# Nanobody design against the DsbD N-terminal domain

The target was a bacterial thiol:disulfide interchange protein DsbD N-terminal domain-containing protein.

Target sequence: MRPKPIPRLLLPLLLAPVLAWAGQVEILDVQARPGGAGRYRFDVTLRHADSGWDHYADKWQVLGPDDRVLGERILLHPHVDEQPFTRSLGGVAVPDGIPAVRIRAHDSVHGWARRQYRVELPR

Starting nanobody, numbered sequentially along the chain: EVQLVESGGGLVQPGRSLTLSCAASGSSVSGSGNGWYRQAPGKQRELVAAIWDGSTYYADSVKGRFTISRDNAKNSIYLQMNSLRPEDTALYYCAREEGPYSDDSYWGQGTQVTVSS

Folding the sequences together gives this model.
């Protein structure tokens, strides 16, 4: 009697995708503007099904090379009705010679979203 | 320009109380998100208490001991801290976020609270 082929890959994939995408913060847009002296302002637009203080997008970061944190924007309250929403961070020092940074976003339950947003720095 | 100035920190013995104040200029506490954060050496900044749109939040570590309040007439936010413990030792910051008319956040310089025998 042949053993029945079991779609083992389907079962782990169903569990992993549901856990991985559920409630993670989406980064919809990032605008980077020079502020002089190697500093930049970032305007970051997020979407997340904030439900209140127990579950909300609570910060995002600007990452340089090797995931060095160049800046952090703490989100000061839930945005249950304001979705999507844009928040900004100015005065972010970026090392000379790098052409782009990455944004990562965090929520109070699931932590850092897996998808990051690469943004080219204006000259 | 929005400015936030914390005061009321100090050195106190365990079990005592302190009141922190955050005086604001350049914007109104009404219609804004307001919060108290703290950072101990070697740790990440953590949310302690917040007030937004009629609701309040308290971290589990401070529930029942700390109270956030807002005084619109004095344009100020307060944190009443009772039954202080050594683990409450930190630099305490107030923060404010404007409503839908501004994308920025504003932070004070912090006031030190030290709870020690």
């Amino acid at each position: 009697m042949r053993p029945k082929p079991i779609p083992r890959l389907l079962l782990p994939l169903l569990l992993a995708p549901v856990l991985a995408w559920a409630g993670q913060v989406e980064i919809l847009d990032v605008q980077a503007r020079p502020g002089g002296a190697g500093r930049y302002r970032f305007d970051v637009t997020l979407r997340h099904a904030d439900s209140g203080w127990d579950h909300y997008a609570d910060k995002w970061q600007v990452l340089g090379p090797d995931d060095r944190v160049l800046g952090e924007r703490i989100l000061l309250h839930p945005h249950v009705d304001e979705q999507p929403f844009t928040r900004s961070l100015g005065g972010v020092a970026v090392p000379d010679g790098i052409p782009a940074v990455r944004i990562r976003a965090h929520d109070s339950v699931h932590g850092w979203a897996r998808r990051q947003y690469r943004v080219e720095l204006p000259r | 320009e929005v400015q936030l100035v914390e005061s009321g920190g100090g050195l106190v013995q365990p079990g005592r109380s302190l009141t922190l104040s955050c005086a604001a200029s350049g914007s109104s506490v009404s219609g804004s998100g307001n919060g108290w954060y703290r950072q101990a050496p070697g740790k990440q900044r953590e949310l302690v208490a917040a007030i937004w749109d009629g609701s309040t939040y308290y971290a589990d570590s401070v529930k029942g001991r700390f109270t956030i309040s807002r005084d619109n007439a004095k344009n100020s936010i307060y944190l009443q801290m009772n039954s202080l413990r050594p683990e409450d030792t930190a630099l305490y910051y107030c923060a404010r976020e404007e409503g839908p008319y501004s994308d920025d956040s504003y932070w004070g310089q912090g006031t030190q609270v030290t709870v020690s025998s």

Nothing here was measured experimentally; all structures and binding effects are computational predictions.

## Trial 1: E97G + D104P

In the binder's CDR3, E97 formed salt bridges with target R73 and R87 and touched L76, while D104 paired with target R41. Introduced into the starting parent, E97G + D104P produced a large loss in predicted binding. The variant could not be placed reliably, plausibly because it had lost both acids paired with these arginines.

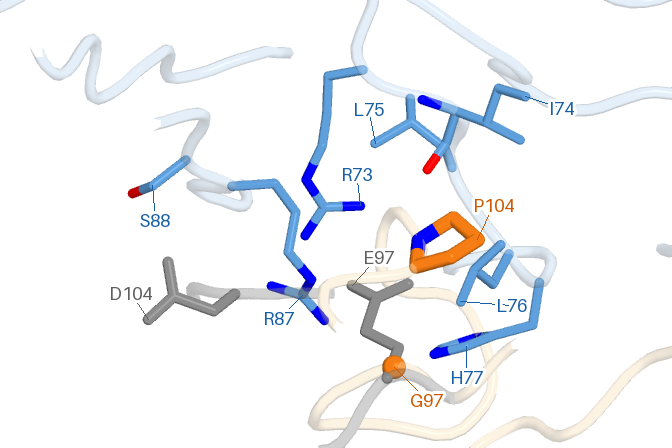
E97G + D104P overlaid on the parent's pose near target R73, L76 and R87, with old side chains gray, new ones orange and target residues blue. Only one of the repeated predictions is pictured each time, with dashes for its possible hydrogen bonds; the description keeps to bonds found in a majority of the models.

## Trial 2: A95F

Binder A95, at the base of CDR3, rested against target L76. Versus the parent, A95F was predicted to bind worse. The ring reached only the same leucine, suggesting that it added crowding without finding another partner.

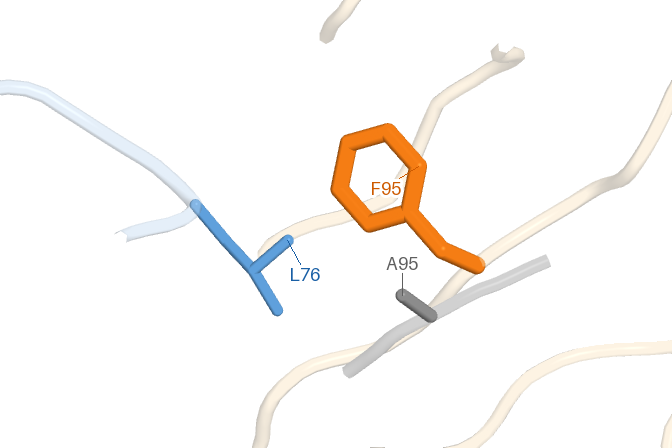
A95F beside target L76.

## Trial 3: Y57R + D104I

Binder Y57, in CDR2, lay against target W53, and binder D104 paired with target R41. Y57R + D104I underperformed the parent in the predictions. The new arginine touched target W53, hydrogen-bonded to its backbone and formed a salt bridge with D54, but the isoleucine found no stable partner. Target W53 also exchanged contact with binder L47 for W52. Losing the charge pair at 104 may have outweighed the gains.

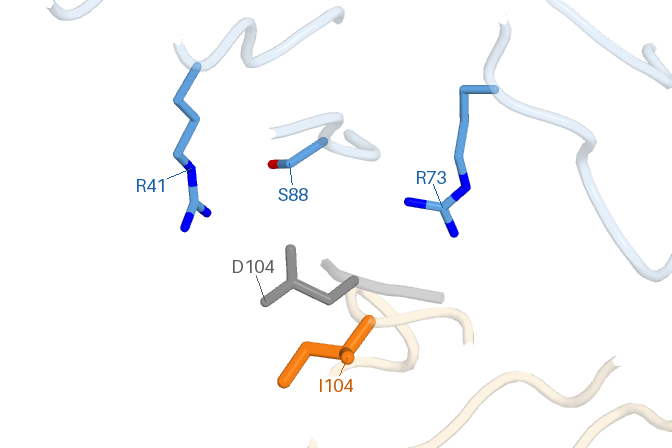
D104I near target R41, R73 and S88.

## Trial 4: W52L + S55F + Y57T + D104S

In the binder's CDR2, W52 touched target H77, S55 hydrogen-bonded to target W53, and Y57 leaned on that tryptophan; binder D104 paired with target R41. The binder bearing all four mutations was predicted to engage far less tightly than the parent. No dependable complex emerged, so contacts could not identify the cause.

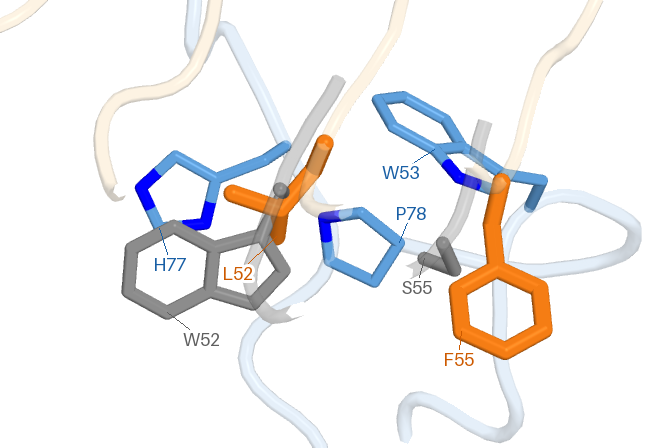
W52L + S55F near target W53, H77 and P78.

## Trial 5: W52T + E97I

Binder W52 contacted target H77, and binder E97 bridged target R73 and R87. W52T + E97I produced a large computed loss in binding relative to the parent. The binding mode was uncertain, but as in trial 1, removal of the glutamate was a plausible cause.

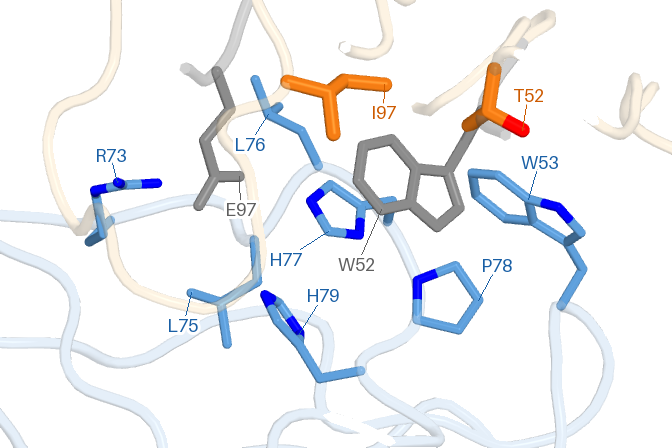
W52T + E97I overlaid on the parent's pose near target W53, R73, L76 and H77.

## Trial 6: D103S

Binder D103, in CDR3, touched target R87 and made backbone hydrogen bonds with R73 and S88. Versus the parent, D103S was predicted to bind better, and it became the new parent. Serine kept those contacts and added hydrogen bonds to target R41 and S88. Its small hydroxyl, able to donate as well as accept, probably suited this strand better than a carboxylate.

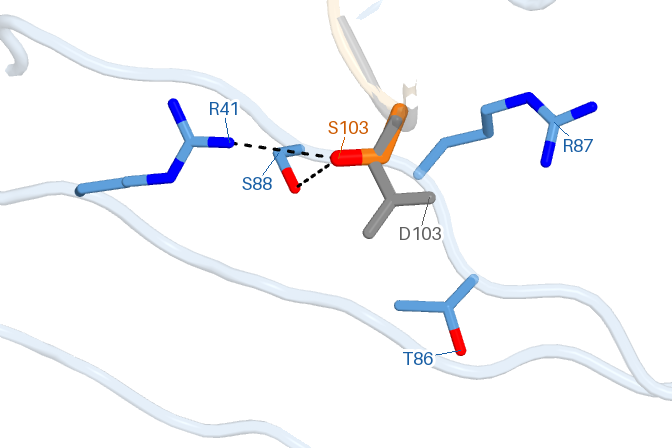
D103S among target R41, T86, R87 and S88.

## Trial 7: S55K + D104I + S105T

Binder S55 hydrogen-bonded to target W53, D104 paired with target R41, and S105 grazed target R73 and L76. The triple mutant fell far short of the parent in predicted binding. None of the new residues held a contact, and the nanobody shifted. Binder A95 left target L76, binder E97 stopped packing against target R87, and the backbone bond to target R73 passed from binder S103 to S102. The lost polar contacts may have helped set the orientation.

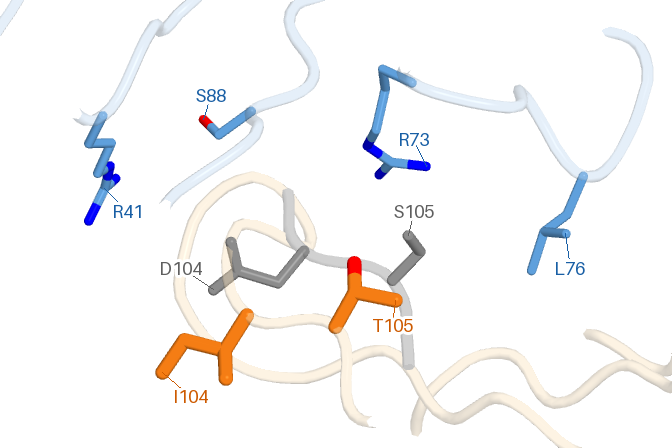
D104I + S105T near target R41, R73, L76 and S88.

## Trial 8: W52I + Y57M

The binder's CDR2 aromatics W52 and Y57 contacted target H77 and W53, respectively. With W52I + Y57M, the modelled binder engaged less tightly than the parent. Both contacts survived, while binder I52 also reached target W53 and framework R45 reached target I74. These contacts did not explain the loss.

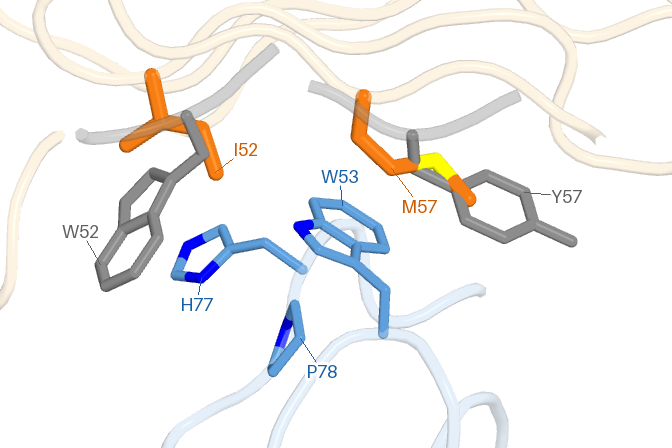
W52I + Y57M around target W53, H77 and P78.

## Trial 9: G33S + Y57L + A95W + E97L

Binder G33, in CDR1, skimmed target L76 and H77, while binder Y57 and A95 touched target W53 and L76, respectively. Binder E97 held target R73 and R87 and hydrogen-bonded to H77. Introduced into the parent, these mutations caused a large predicted loss, leaving no trustworthy pose. Bulk at 95 and loss of the acid at 97 were both suspects.

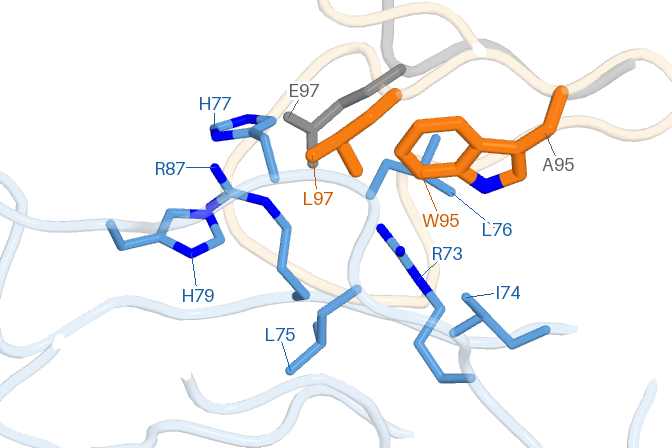
A95W + E97L overlaid on the parent's pose near target R73, L76, H77 and R87.

## Trial 10: A95M

Binder A95 sat against target L76. Compared with the parent, A95M was expected to bind worse. Methionine kept that contact, but binder E97 lost its packing against target R87. Together with A95F, this suggested little room here even for a flexible side chain.

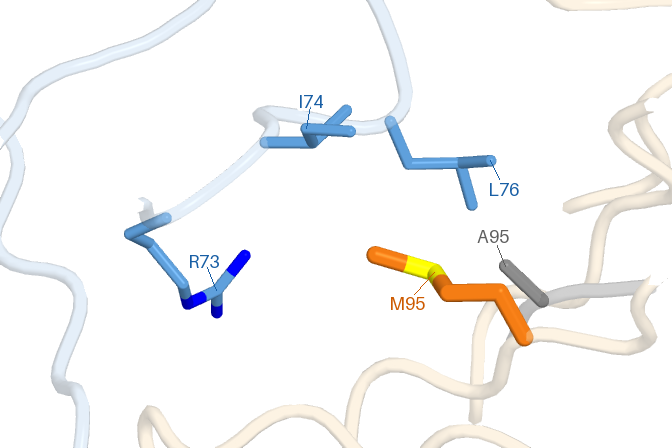
A95M near target R73, I74 and L76.

## Trial 11: Y57V + D104E

Binder Y57 touched target W53, and binder D104 paired with target R41. Y57V + D104E roughly matched the parent in the predictions and was not kept. Valine still met target W53; glutamate preserved the salt bridge and lay against target R41 and S88, although binder S103 lost contact with target R87. Either acid appeared acceptable at 104.

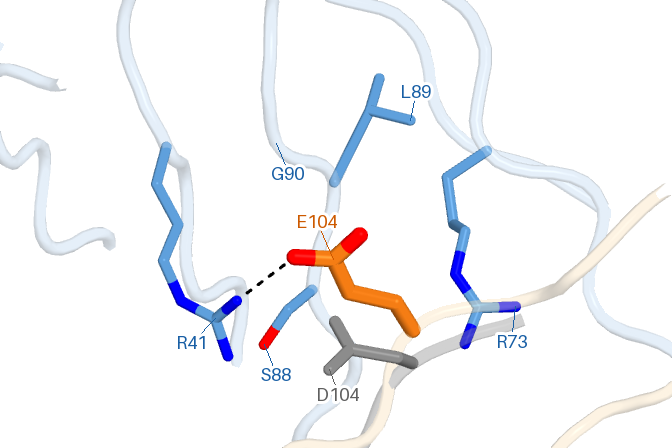
D104E near target R41, S88 and G90.

## Trial 12: Y57R

Binder Y57 lay against target W53. The binder bearing Y57R was predicted to engage about as tightly as the parent, which was retained. Arginine kept the packing and hydrogen-bonded to the tryptophan's backbone. This pointed to D104I as the liability in trial 3, although that trial had a different parent.

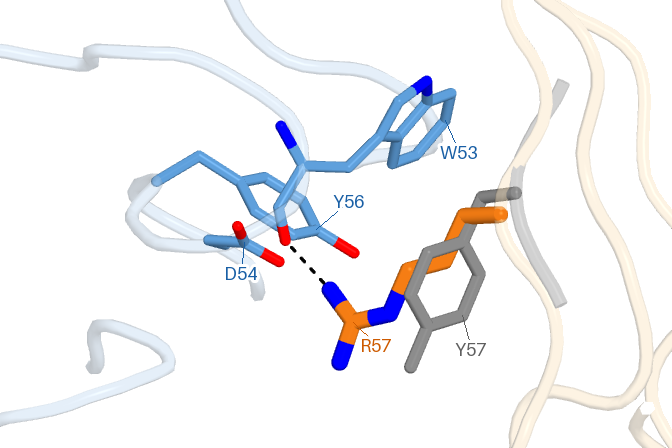
Y57R near target W53, D54 and Y56.

## Trial 13: W52Y

Binder W52 rested on target H77. W52Y produced essentially no net change in predicted binding and was not carried forward. Tyrosine met the same histidine, so the smaller ring seemed an adequate substitute.

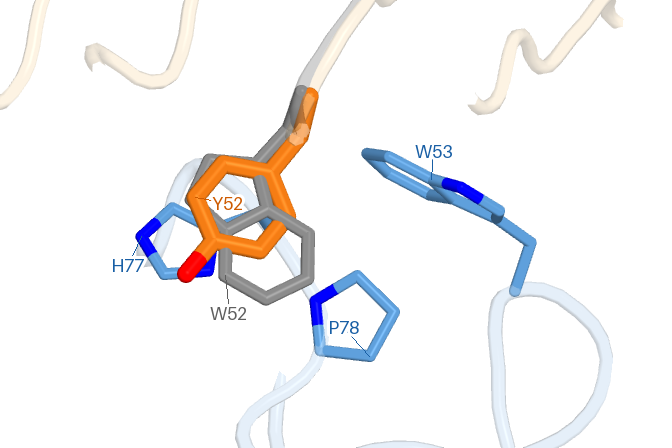
W52Y beside target W53, H77 and P78.

## Trial 14: Y57H + S105A

Binder Y57 contacted target W53, while binder S105 only brushed target R73 and L76. Versus the parent, Y57H + S105A was predicted to bind better and replaced it. Local contacts were unchanged, but framework Q44 gained a hydrogen bond to target K59, and framework R45 met target I74. The nanobody may have seated more favorably, though neither mutation was tested alone.

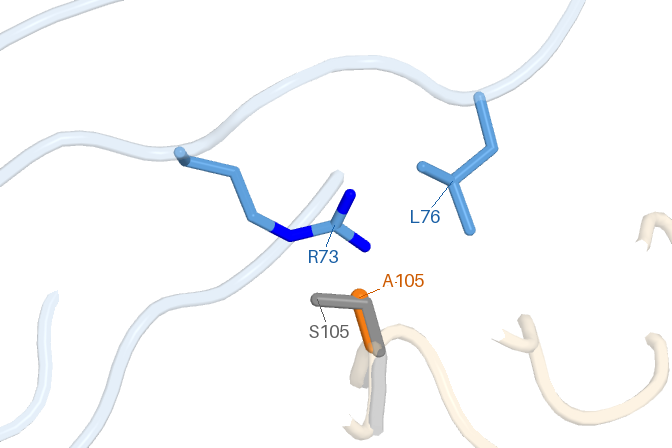
S105A beside target R73 and L76.

## Trial 15: A105M

Binder A105 made only glancing contact with target R73 and L76. A105M underperformed the parent by a wide predicted margin. Methionine packed against target R73, I74 and L76, but framework Q44, R45 and L47 lost their respective contacts with target K59, I74 and W53. The longer side chain probably propped the framework away.

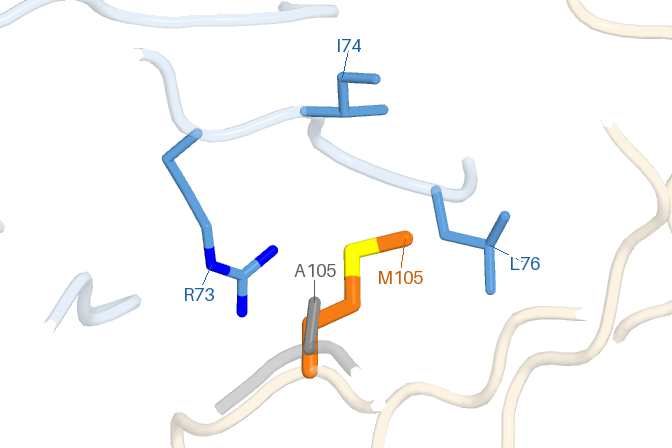
A105M among target R73, I74 and L76.

## Trial 16: G33V + W52V + S102Y + D104E

Binder G33 and S102 had no persistent partners, W52 touched target H77, and D104 paired with target R41. The binder bearing all four mutations was predicted to engage more tightly and became the parent.

Binder V33 met target L76 and H77, and V52 met target W53 and H77. Binder Y102 lay against target D43 and T86, with backbone hydrogen bonds to R41, T86 and S88. Binder E104 kept the salt bridge, touched target S88 and bonded to the backbone of target G90. Binder S103 lost its packing against target R87 and a hydrogen bond to S88. Putting two idle positions to use likely helped, but no mutation could be credited alone.

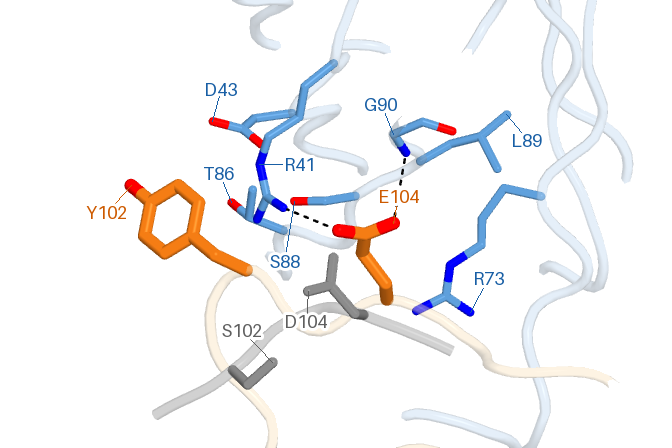
S102Y + D104E near target R41, D43, T86, S88 and G90.

## Trial 17: A50F + V52N + P100K

Binder A50 touched target W53, V52 touched target W53 and H77, and P100 made a backbone hydrogen bond to target R87. Introduced into the parent, these mutations left predicted binding about the same and were dropped. Binder F50 covered target W53 and H77, while N52 disengaged and K100 lost the backbone bond. Binder E97 and Y101 gained packing against target L76 and F85, respectively. Gains and losses apparently cancelled.

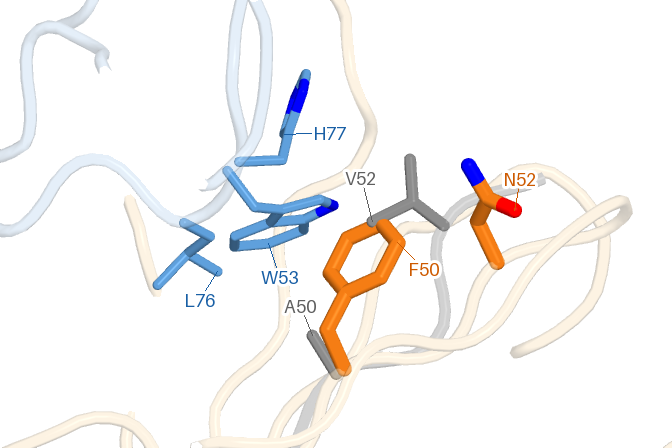
A50F + V52N near target W53, L76 and H77.

## Trial 18: G99P + P100T + Y101P

In the binder's CDR3, G99 had no stable contact, P100 made its backbone bond to target R87, and Y101 grazed target T86 and R87. Versus the parent, the triple mutant was predicted to bind better and was kept. Threonine preserved the bond, and both prolines only brushed the target. Binder E97 shifted its packing from target R87 to L76, and binder E104 lost packing against target R41. The contacts explained little; the prolines may have stiffened the loop in a useful shape.

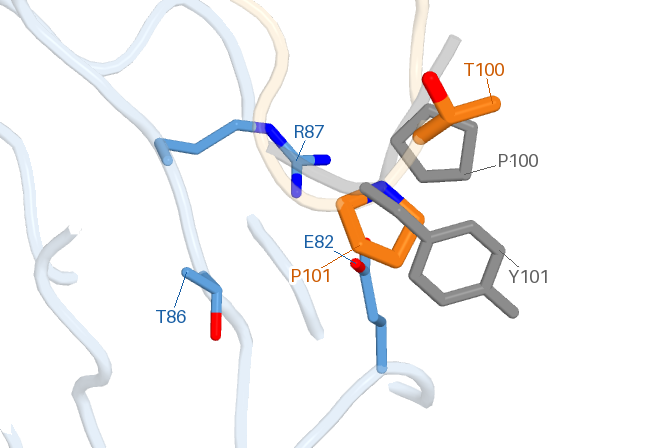
P100T + Y101P near target E82, T86 and R87.

## The design combining the retained mutations

The best design carried G33V + W52V + Y57H + G99P + P100T + Y101P + S102Y + D103S + D104E + S105A. It was predicted to bind far better than the start, with a confidently modelled interface.

Final sequence: EVQLVESGGGLVQPGRSLTLSCAASGSSVSGSVNGWYRQAPGKQRELVAAIVDGSTHYADSVKGRFTISRDNAKNSIYLQMNSLRPEDTALYYCAREEPTPYSEAYWGQGTQVTVSS

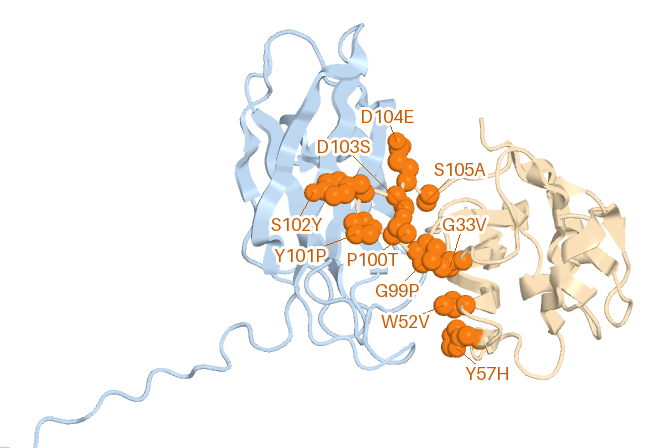
The final complex, with the target pale blue, the binder pale orange and side chains that differ from the start as orange spheres.

## What the target wants from a binder

The predictions favored acids facing the target's arginines: glutamate at binder 97 for R73 and R87, and either acid at 104 for R41. Every variant lacking one of these acids fared worse, though always alongside other mutations. Between them, CDR3 backbone bonds held the target's T86–S88 strand. Serine at binder 103 was the only isolated gain; binder Y102 and the prolines at 99 and 101 were favored within groups.

Target I74 and L76 called for nonpolar cover, supplied by framework Y37 and W107, with binder V33, A95 and A105 around the leucine. Target W53 and H77 accepted more varied packing from binder 47, 50, 52 and 57, although not every combination was tolerated. Overall, the predictions favored keeping both acids and the strand pairing while avoiding large side chains at binder 95 and 105.